The starting design is a nanobody directed at a DUF2249 domain-containing protein. Both chains are numbered sequentially, without an antibody numbering scheme.

Target: MAQENIELSEKPGDSGCACGHHHVEFPELDVQQIPGEVRHATIFGALEAIQPGRGLIIRTTHDPIPLLQQLGQRHPGKYNMEYLERGPQQWRIQFTLA

Starting nanobody: QVQLVESGGGSVQPGESLRLSCQASGRSSNLNLMAWYRQAPGKQRELVARIWNFGLKVYGDSAWGRFTISRDNTRNTVYLQMTSLNVEDTAVYYCNGLSFSEDTYTEMDEYWGRGTQVTVSS

The predicted pose of the binder on its target:
């Protein structure tokens, strides 16, 4: 039943904490849905597209250590990076422009 | 090629503090990422904290609010300041380090120290 249309794009409810942290407006990109051949380019393209005042959440099934190292090395100071969820089943990292 | 040596472990009473150190030495000992893991008897090894060479820090659930990771890149040393220790913090604490080849982003070299025992008992 229906794993294909609802579960992919929306995680309703868990971001409704009116605490002021809010990735609730930011799109989430599920890395596992991206074909491996284009995954790196897709992630970097999405990050480059972030506009001032906006952000992107990357969702993965593994801790994205190489990605964060590469961003910190190649684009020092460009992004604020924040772990929203730290596994073990999934990782969610929020990126905004610094 | 890189050796990680932990120090600062020992026995303390609940509520006390300890500071762990881990120094990296050897060829190419400038590590991109350094971390502390711990393993209590009968448990899986778990992340305590990690810190990238550009300063981003991540804490595991057991460390949040009580432990602080820091590093001195000129000495290739990472520190873990542990406060408000309790008996559940008793474990061997391992230093971990990662480096990346500049020619291939898909490969990492990983290094582990031998560990230092922390014992918290009343």
């Amino acid at each position: 039943m229906a794993q294909e249309n609802i579960e992919l794009s929306e995680k309703p409810g868990d971001s409704g904490c009116a605490c002021g942290h809010h990735h609730v407006e930011f799109p989430e990109l599920d890395v596992q849905q991206i074909p491996g051949e284009v995954r790196h380019a897709t992630i970097f393209g999405a990050l480059e597209a972030i506009q001032p005042g906006r952000g992107l959440i990357i969702r993965t099934t593994h801790d994205p250590i190489p990605l964060l190292q590469q961003l910190g090395q190649r684009h020092p100071g460009k992004y604020n990076m924040e772990y929203l969820e730290r596994g073990p089943q999934q990782w969610r990292i929020q990126f905004t422009l610094a | 090629q890189v050796q990680l040596v932990e120090s600062g472990g020992g026995s303390v009473q609940p509520g006390e503090s300890l500071r762990l150190s881990c120094q990296a030495s050897g060829r190419s000992s400038n590590l991109n990422l350094m971390a502390w893991y711990r393993q209590a008897p009968g448990k899986q090894r778990e992340l305590v904290a990690r810190i990238w060479n550009f300063g981003l820090k991540v804490y595991g659930d057991s460390a949040w609010g009580r432990f602080t990771i820091s590093r001195d890149n000129t000495r290739n040393t990472v520190y873990l300041q542990m406060t408000s220790l309790n008996v559940e913090d008793t474990a061997v604490y391992y230093c971990n380090g990662l480096s990346f080849s500049e020619d291939t982003y898909t490969e990492m070299d990983e290094y582990w120290g031998r560990g230092t025992q922390v014992t918290v008992s009343s």

The nanobody sits mainly against the target helix bearing I65, L68 and Q69, using N32 and L33 of CDR1, W52 and F54 of CDR2, and L98 and F100 of CDR3. Its R50 forms a salt bridge with target D63, while L56, V58 and Y59 reach a neighbouring target strand. All structures and changes in binding here are computed, not measured.

## Mutant 1

F54L+Y59Q is predicted to weaken binding greatly relative to the start. In CDR2, F54 lies against target Q69 and G72, and Y59 hydrogen-bonds through its backbone to target R86. The mutant cannot be placed reliably. Glutamine retains that backbone, so losing either aromatic ring is a likelier cause.

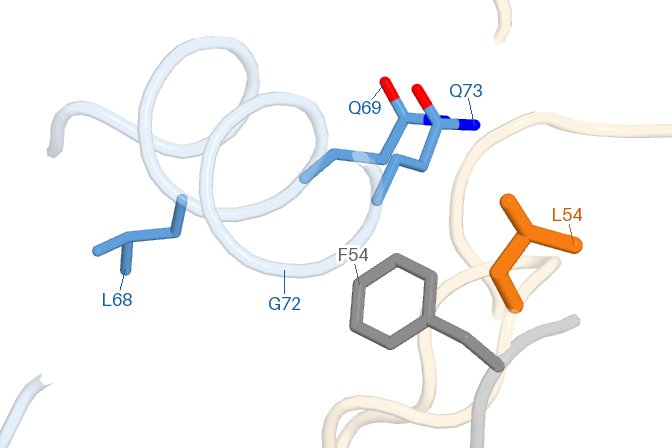
F54L near target L68, Q69, G72 and Q73, with the old side chain gray, the new one orange and target residues blue. Throughout, dashed lines are the polar contacts of just the one model drawn; the text counts only contacts that most of the models share.

## Mutant 2

W52Y+F54Y+F100I+D103G is predicted to be beneficial and becomes the running best. Y52 keeps tryptophan's contacts with target I65, L68 and Q69, while Y54 adds a hydrogen bond to the target L68 backbone, something phenylalanine's side chain cannot do. In CDR3, I100 retains only target Q69, and position 103 has no lasting contact before or after.

The pose shifts: binder N53 bonds to target Q69, L56 trades target M81 for L68, and Y105 leaves target Q70. No edit can be credited alone.

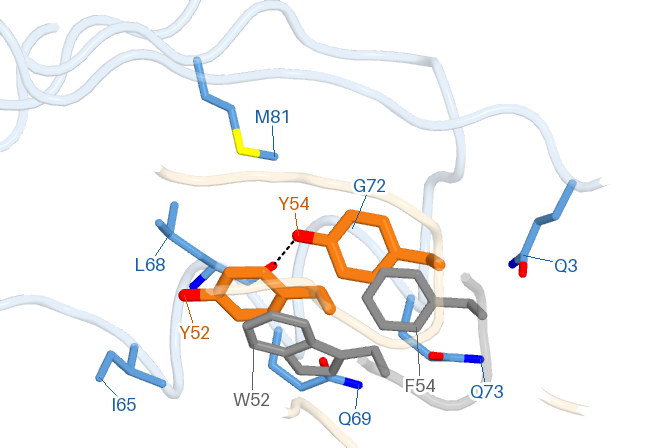
F54Y and W52Y beside target I65, L68, Q69 and G72.

## Mutant 3

N53D is predicted to be harmful. Aspartate keeps this CDR2 position's hydrogen bond to target Q69 and adds one to Q73, so the contacts do not explain the loss. Partly burying a charge among neutral partners may cost more than the bond repays.

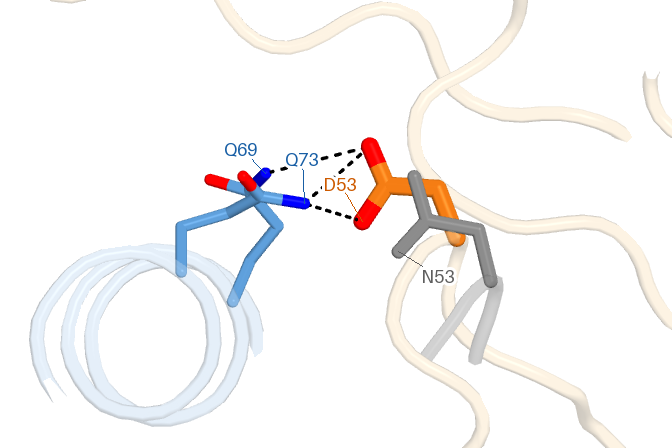
N53D beside target Q69 and Q73.

## Mutant 4

With G55M+K57T, binding is predicted to weaken sharply. These CDR2 residues pair with the target's N-terminal backbone, G55 at I6 and K57 at I6 and L8, and K57 forms a salt bridge with target E7. No dependable pose remains. Threonine forfeits the charge, and methionine may resist a backbone shape that glycine allows.

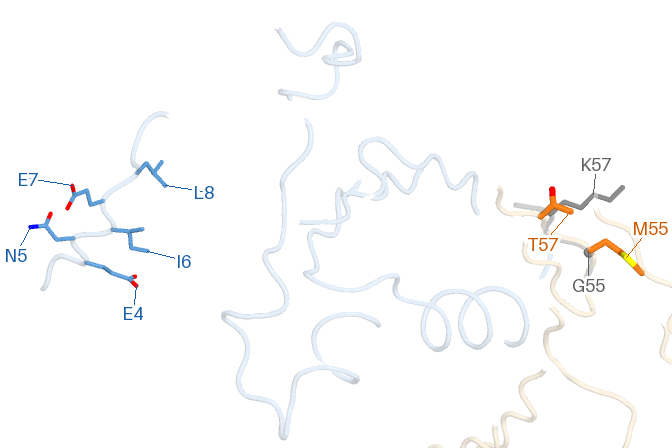
K57T and G55M along target I6, E7 and L8.

## Mutant 5

R50W+Y52V+N53H+M108I is predicted to be strongly deleterious. Its placement is uncertain, but the edits remove the salt bridge to target D63 and the ring covering target I65, L68 and Q69. They also alter N53, a partner of target Q69, and CDR3's M108, which touches target P66. Any of these could contribute.

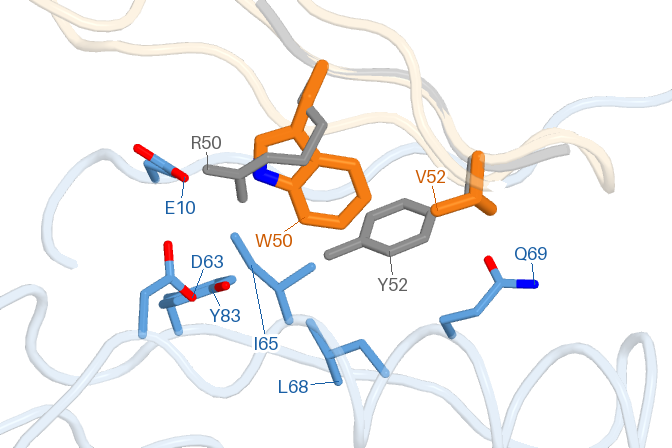
R50W and Y52V laid onto the earlier pose, near target D63, I65, L68 and Q69.

## Mutant 6

A large weakening of binding is predicted for N32D+L33F+Y52N+Y54H, which yields no trustworthy complex. CDR1 acquires a charge beside target Q69 and extra bulk beside target I65. Both CDR2 tyrosines give way to smaller, more polar residues, which probably cover the helix less well.

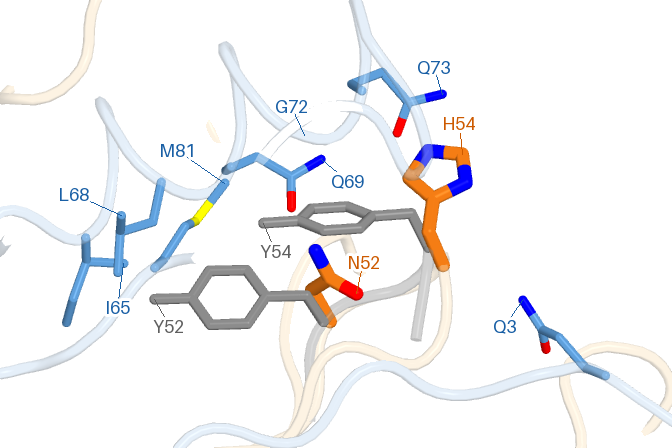
Y54H and Y52N laid onto the earlier pose, near target I65, L68, Q69 and G72.

## Mutant 7

Y54E alone is predicted to be very harmful, leaving the pose unresolved. Tyrosine rests on target L68, Q69 and G72 and donates a hydrogen bond to the L68 backbone. Charged glutamate offers neither a flat face nor a side-chain donor, which plausibly explains the loss.

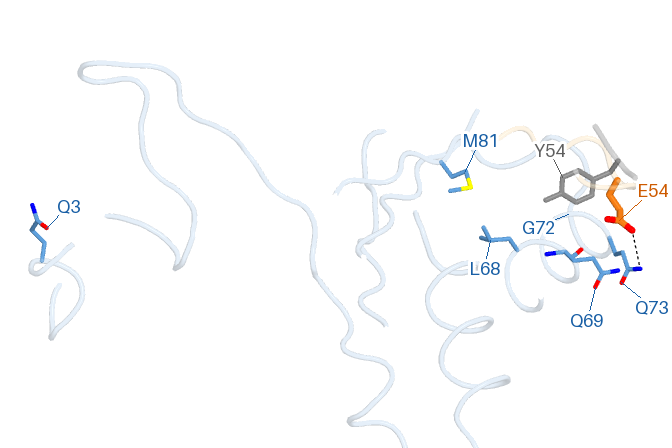
Y54E near target L68, Q69 and G72.

## Mutant 8

L56A+Y59G is predicted to weaken binding severely, and the mutant finds no convincing fit. Alanine probably cannot fill leucine's place among target I6, L8 and L68. Y59 only grazes target E7 and E10, though glycine there could loosen CDR2.

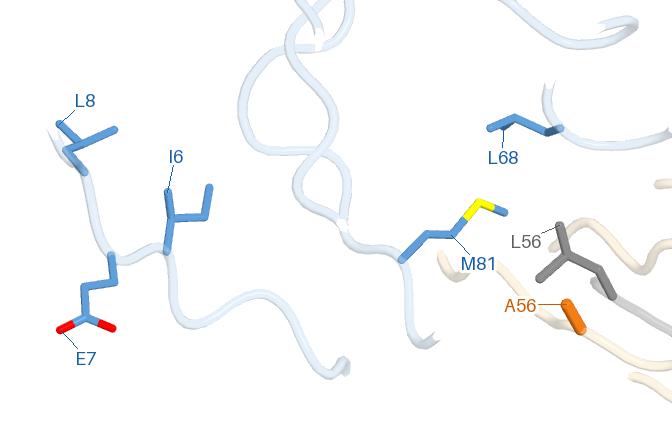
L56A near target I6, L8 and L68.

## Mutant 9

For N53S+Y54H+G55R+T106M, the predicted effect is highly deleterious. The CDR2 edits replace neighbours that hydrogen-bond to target Q69, L68 and I6, respectively, whereas CDR3's T106 merely brushes target P66 and Q70. Disruption of CDR2 seems likelier, although no reliable structure shows it.

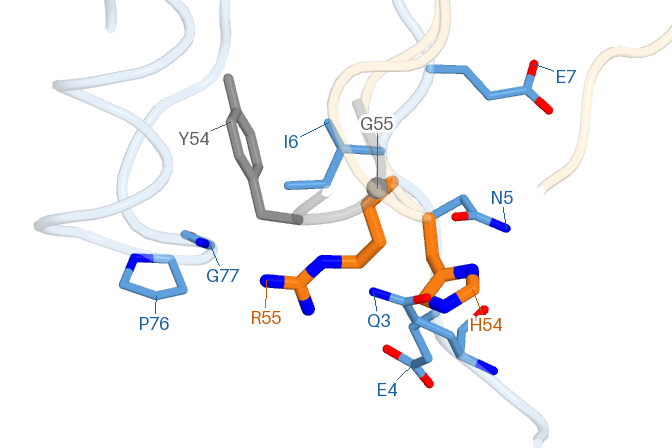
Y54H and G55R laid onto the earlier pose, near target Q3, E4, N5 and I6.

## Mutant 10

Y105F is predicted to strengthen binding greatly and becomes the running best. Y105, in CDR3, has no persistent contact, whereas F105 nestles among target R39, H40, I43, F44, P66, L67 and Q70. Only a hydroxyl has gone, which suggests that this largely nonpolar pocket accepts a plain ring more readily than a polar tip.

As the pose shifts, binder N53 bonds to target Q73, the S101 backbone bonds to target Q70, and I100 reaches target P66. Binder L56 loses target L68.

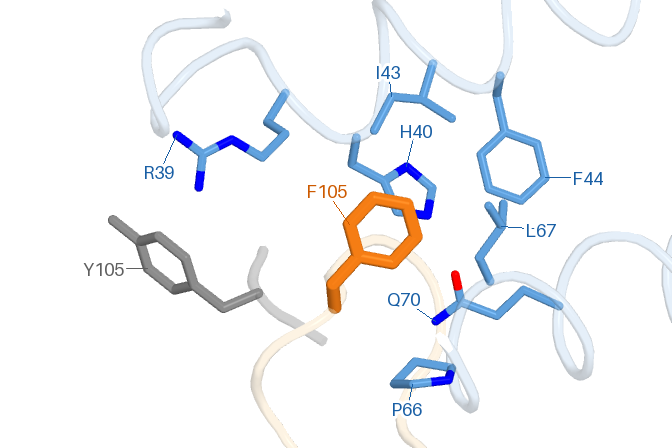
Y105F among target H40, I43, F44, P66 and L67, with the old binder laid onto the new pose.

## Mutant 11

N32D+T104R is predicted to do considerable harm. D32 stays against target Q69 and gains a hydrogen bond to it, but R104 loses the backbone bond that T104 makes to target Q70. A disturbed CDR3 beside F105, or the new charge in CDR1, may be responsible.

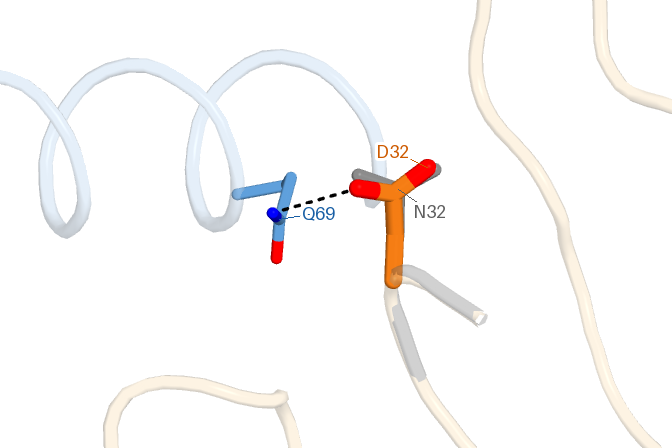
N32D beside target Q69, with the old binder laid onto the new pose.

## Mutant 12

L33V+S99K is predicted to be helpful, making this mutant the running best. L33 only skims target I65, while the shorter, branched valine settles against I65 and Q69. Binder L56 also regains target L68. Position 99 in CDR3 has no stable contact either way, so valine offers the more visible explanation, though its effect is not isolated.

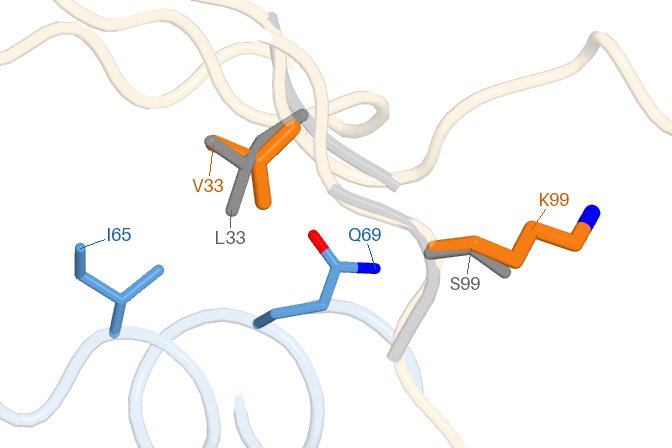
L33V and S99K, with target I65 and Q69 drawn and the old binder laid onto the new pose.

## Mutant 13

Binding is predicted to weaken markedly with N32G+R50Y+N53Q+F105Y. Y105 retains only target H40 from the pocket, and Y50 exchanges the salt bridge for hydrogen bonds to target D63 and Y83. G32 and Q53 scarcely reach target Q69, and V33 and L56 lose contacts too. New contacts from binder Y52 to target Y83 and from Y54 to target M81 apparently cannot compensate.

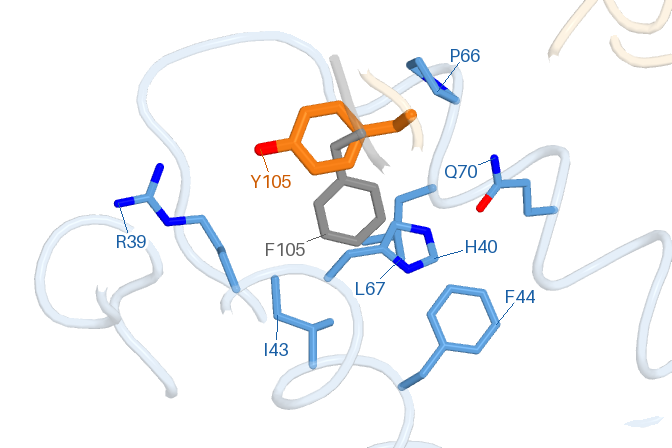
F105Y among target H40, I43, F44 and L67.

## Mutant 14

N53Q+Y54N+L56V+V58Y is predicted to be strongly deleterious. Q53 still bonds to target Q69, and Y58 extends valine's contact with target Y83 to R86. However, N54 only grazes target G72 and Q73, and both it and V56 let go of target L68. Uncovering that leucine is a plausible cost of the shorter side chains.

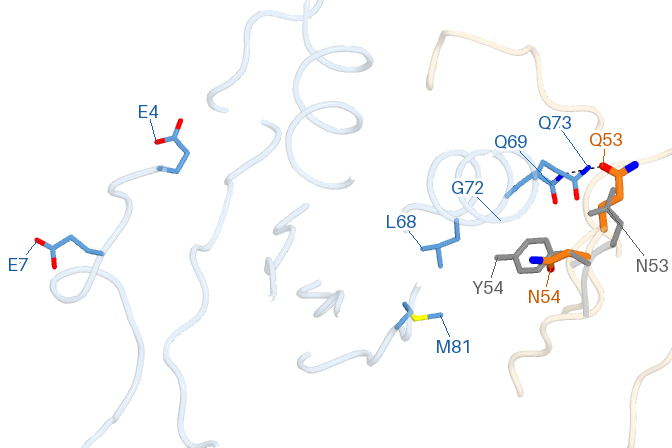
Y54N and N53Q near target L68, Q69, G72 and Q73.

## Mutant 15

L56Q+F105Y is predicted to weaken binding substantially. Polar Q56 abandons target L68 and hardly reaches M81, while Y105 keeps only target L67, although binder M108 picks up target P66. The damage is consistent with a pocket that disfavors the hydroxyl, but either edit may contribute.

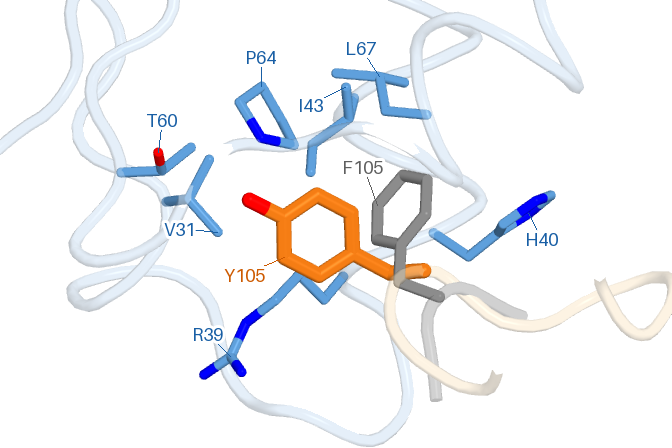
F105Y near target R39, H40, I43 and L67.

## Mutant 16

R50Y+L56Q is predicted to be very harmful. Y50 again hydrogen-bonds to target D63 and Y83 in place of the salt bridge, and Q56 has no sustained contact. Binder V58 loses target Y83 and L98 loses target I65, while the G103 backbone gains a bond to target Q70. Even with F105 present, neutral hydrogen bonds seem a poor exchange for a charge pair and nonpolar contacts.

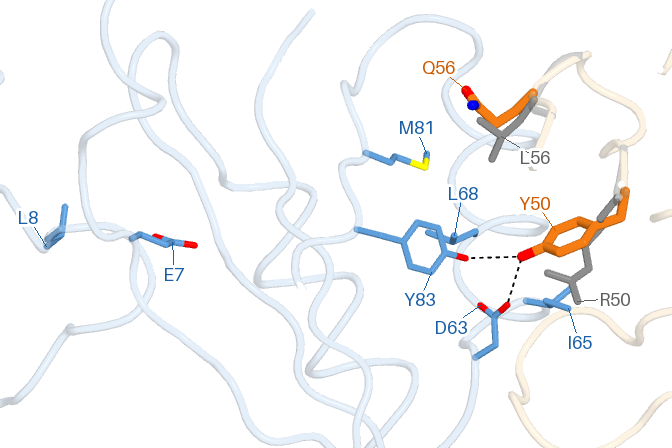
R50Y and L56Q near target D63, I65, L68 and Y83.

## What the target wants

The best design overall is mutant 12, which carries L33V+W52Y+F54Y+S99K+F100I+D103G+Y105F. It is predicted to bind much more strongly than the start, with a confidently modelled interface.

Final nanobody: QVQLVESGGGSVQPGESLRLSCQASGRSSNLNVMAWYRQAPGKQRELVARIYNYGLKVYGDSAWGRFTISRDNTRNTVYLQMTSLNVEDTAVYYCNGLKISEGTFTEMDEYWGRGTQVTVSS

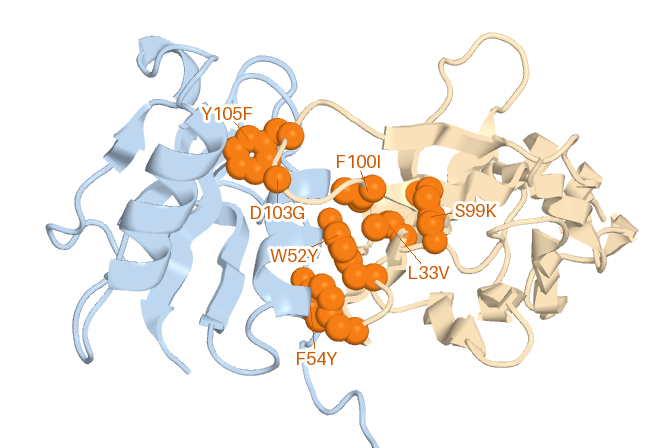
The whole final complex, with the target pale blue, the binder pale orange and side chains that differ from the start as orange spheres.

The predictions most clearly favor phenylalanine at binder position 105, in the pocket around target I43, F44 and L67, and tyrosine at 54, lying along the helix and bonding to the target L68 backbone. At 53 they prefer neutral asparagine to aspartate beside target Q69 and Q73.

Evidence from combined edits is less direct. It favors an aromatic residue at 52 and compact valine at 33 over target I65 and Q69, leucine at 56 against target L68, and arginine at 50 opposite target D63. It also supports keeping G55 and K57 in CDR2, and T104, whose backbone holds target Q70.

The changes to avoid, according to these predictions, are a hydroxyl on the ring at 105, a negative charge at 53 or 54, and smaller or more polar replacements for Y54 and L56. Extra hydrogen bonds alone are a poor guide, since several mutants gain them and are still predicted to bind more weakly.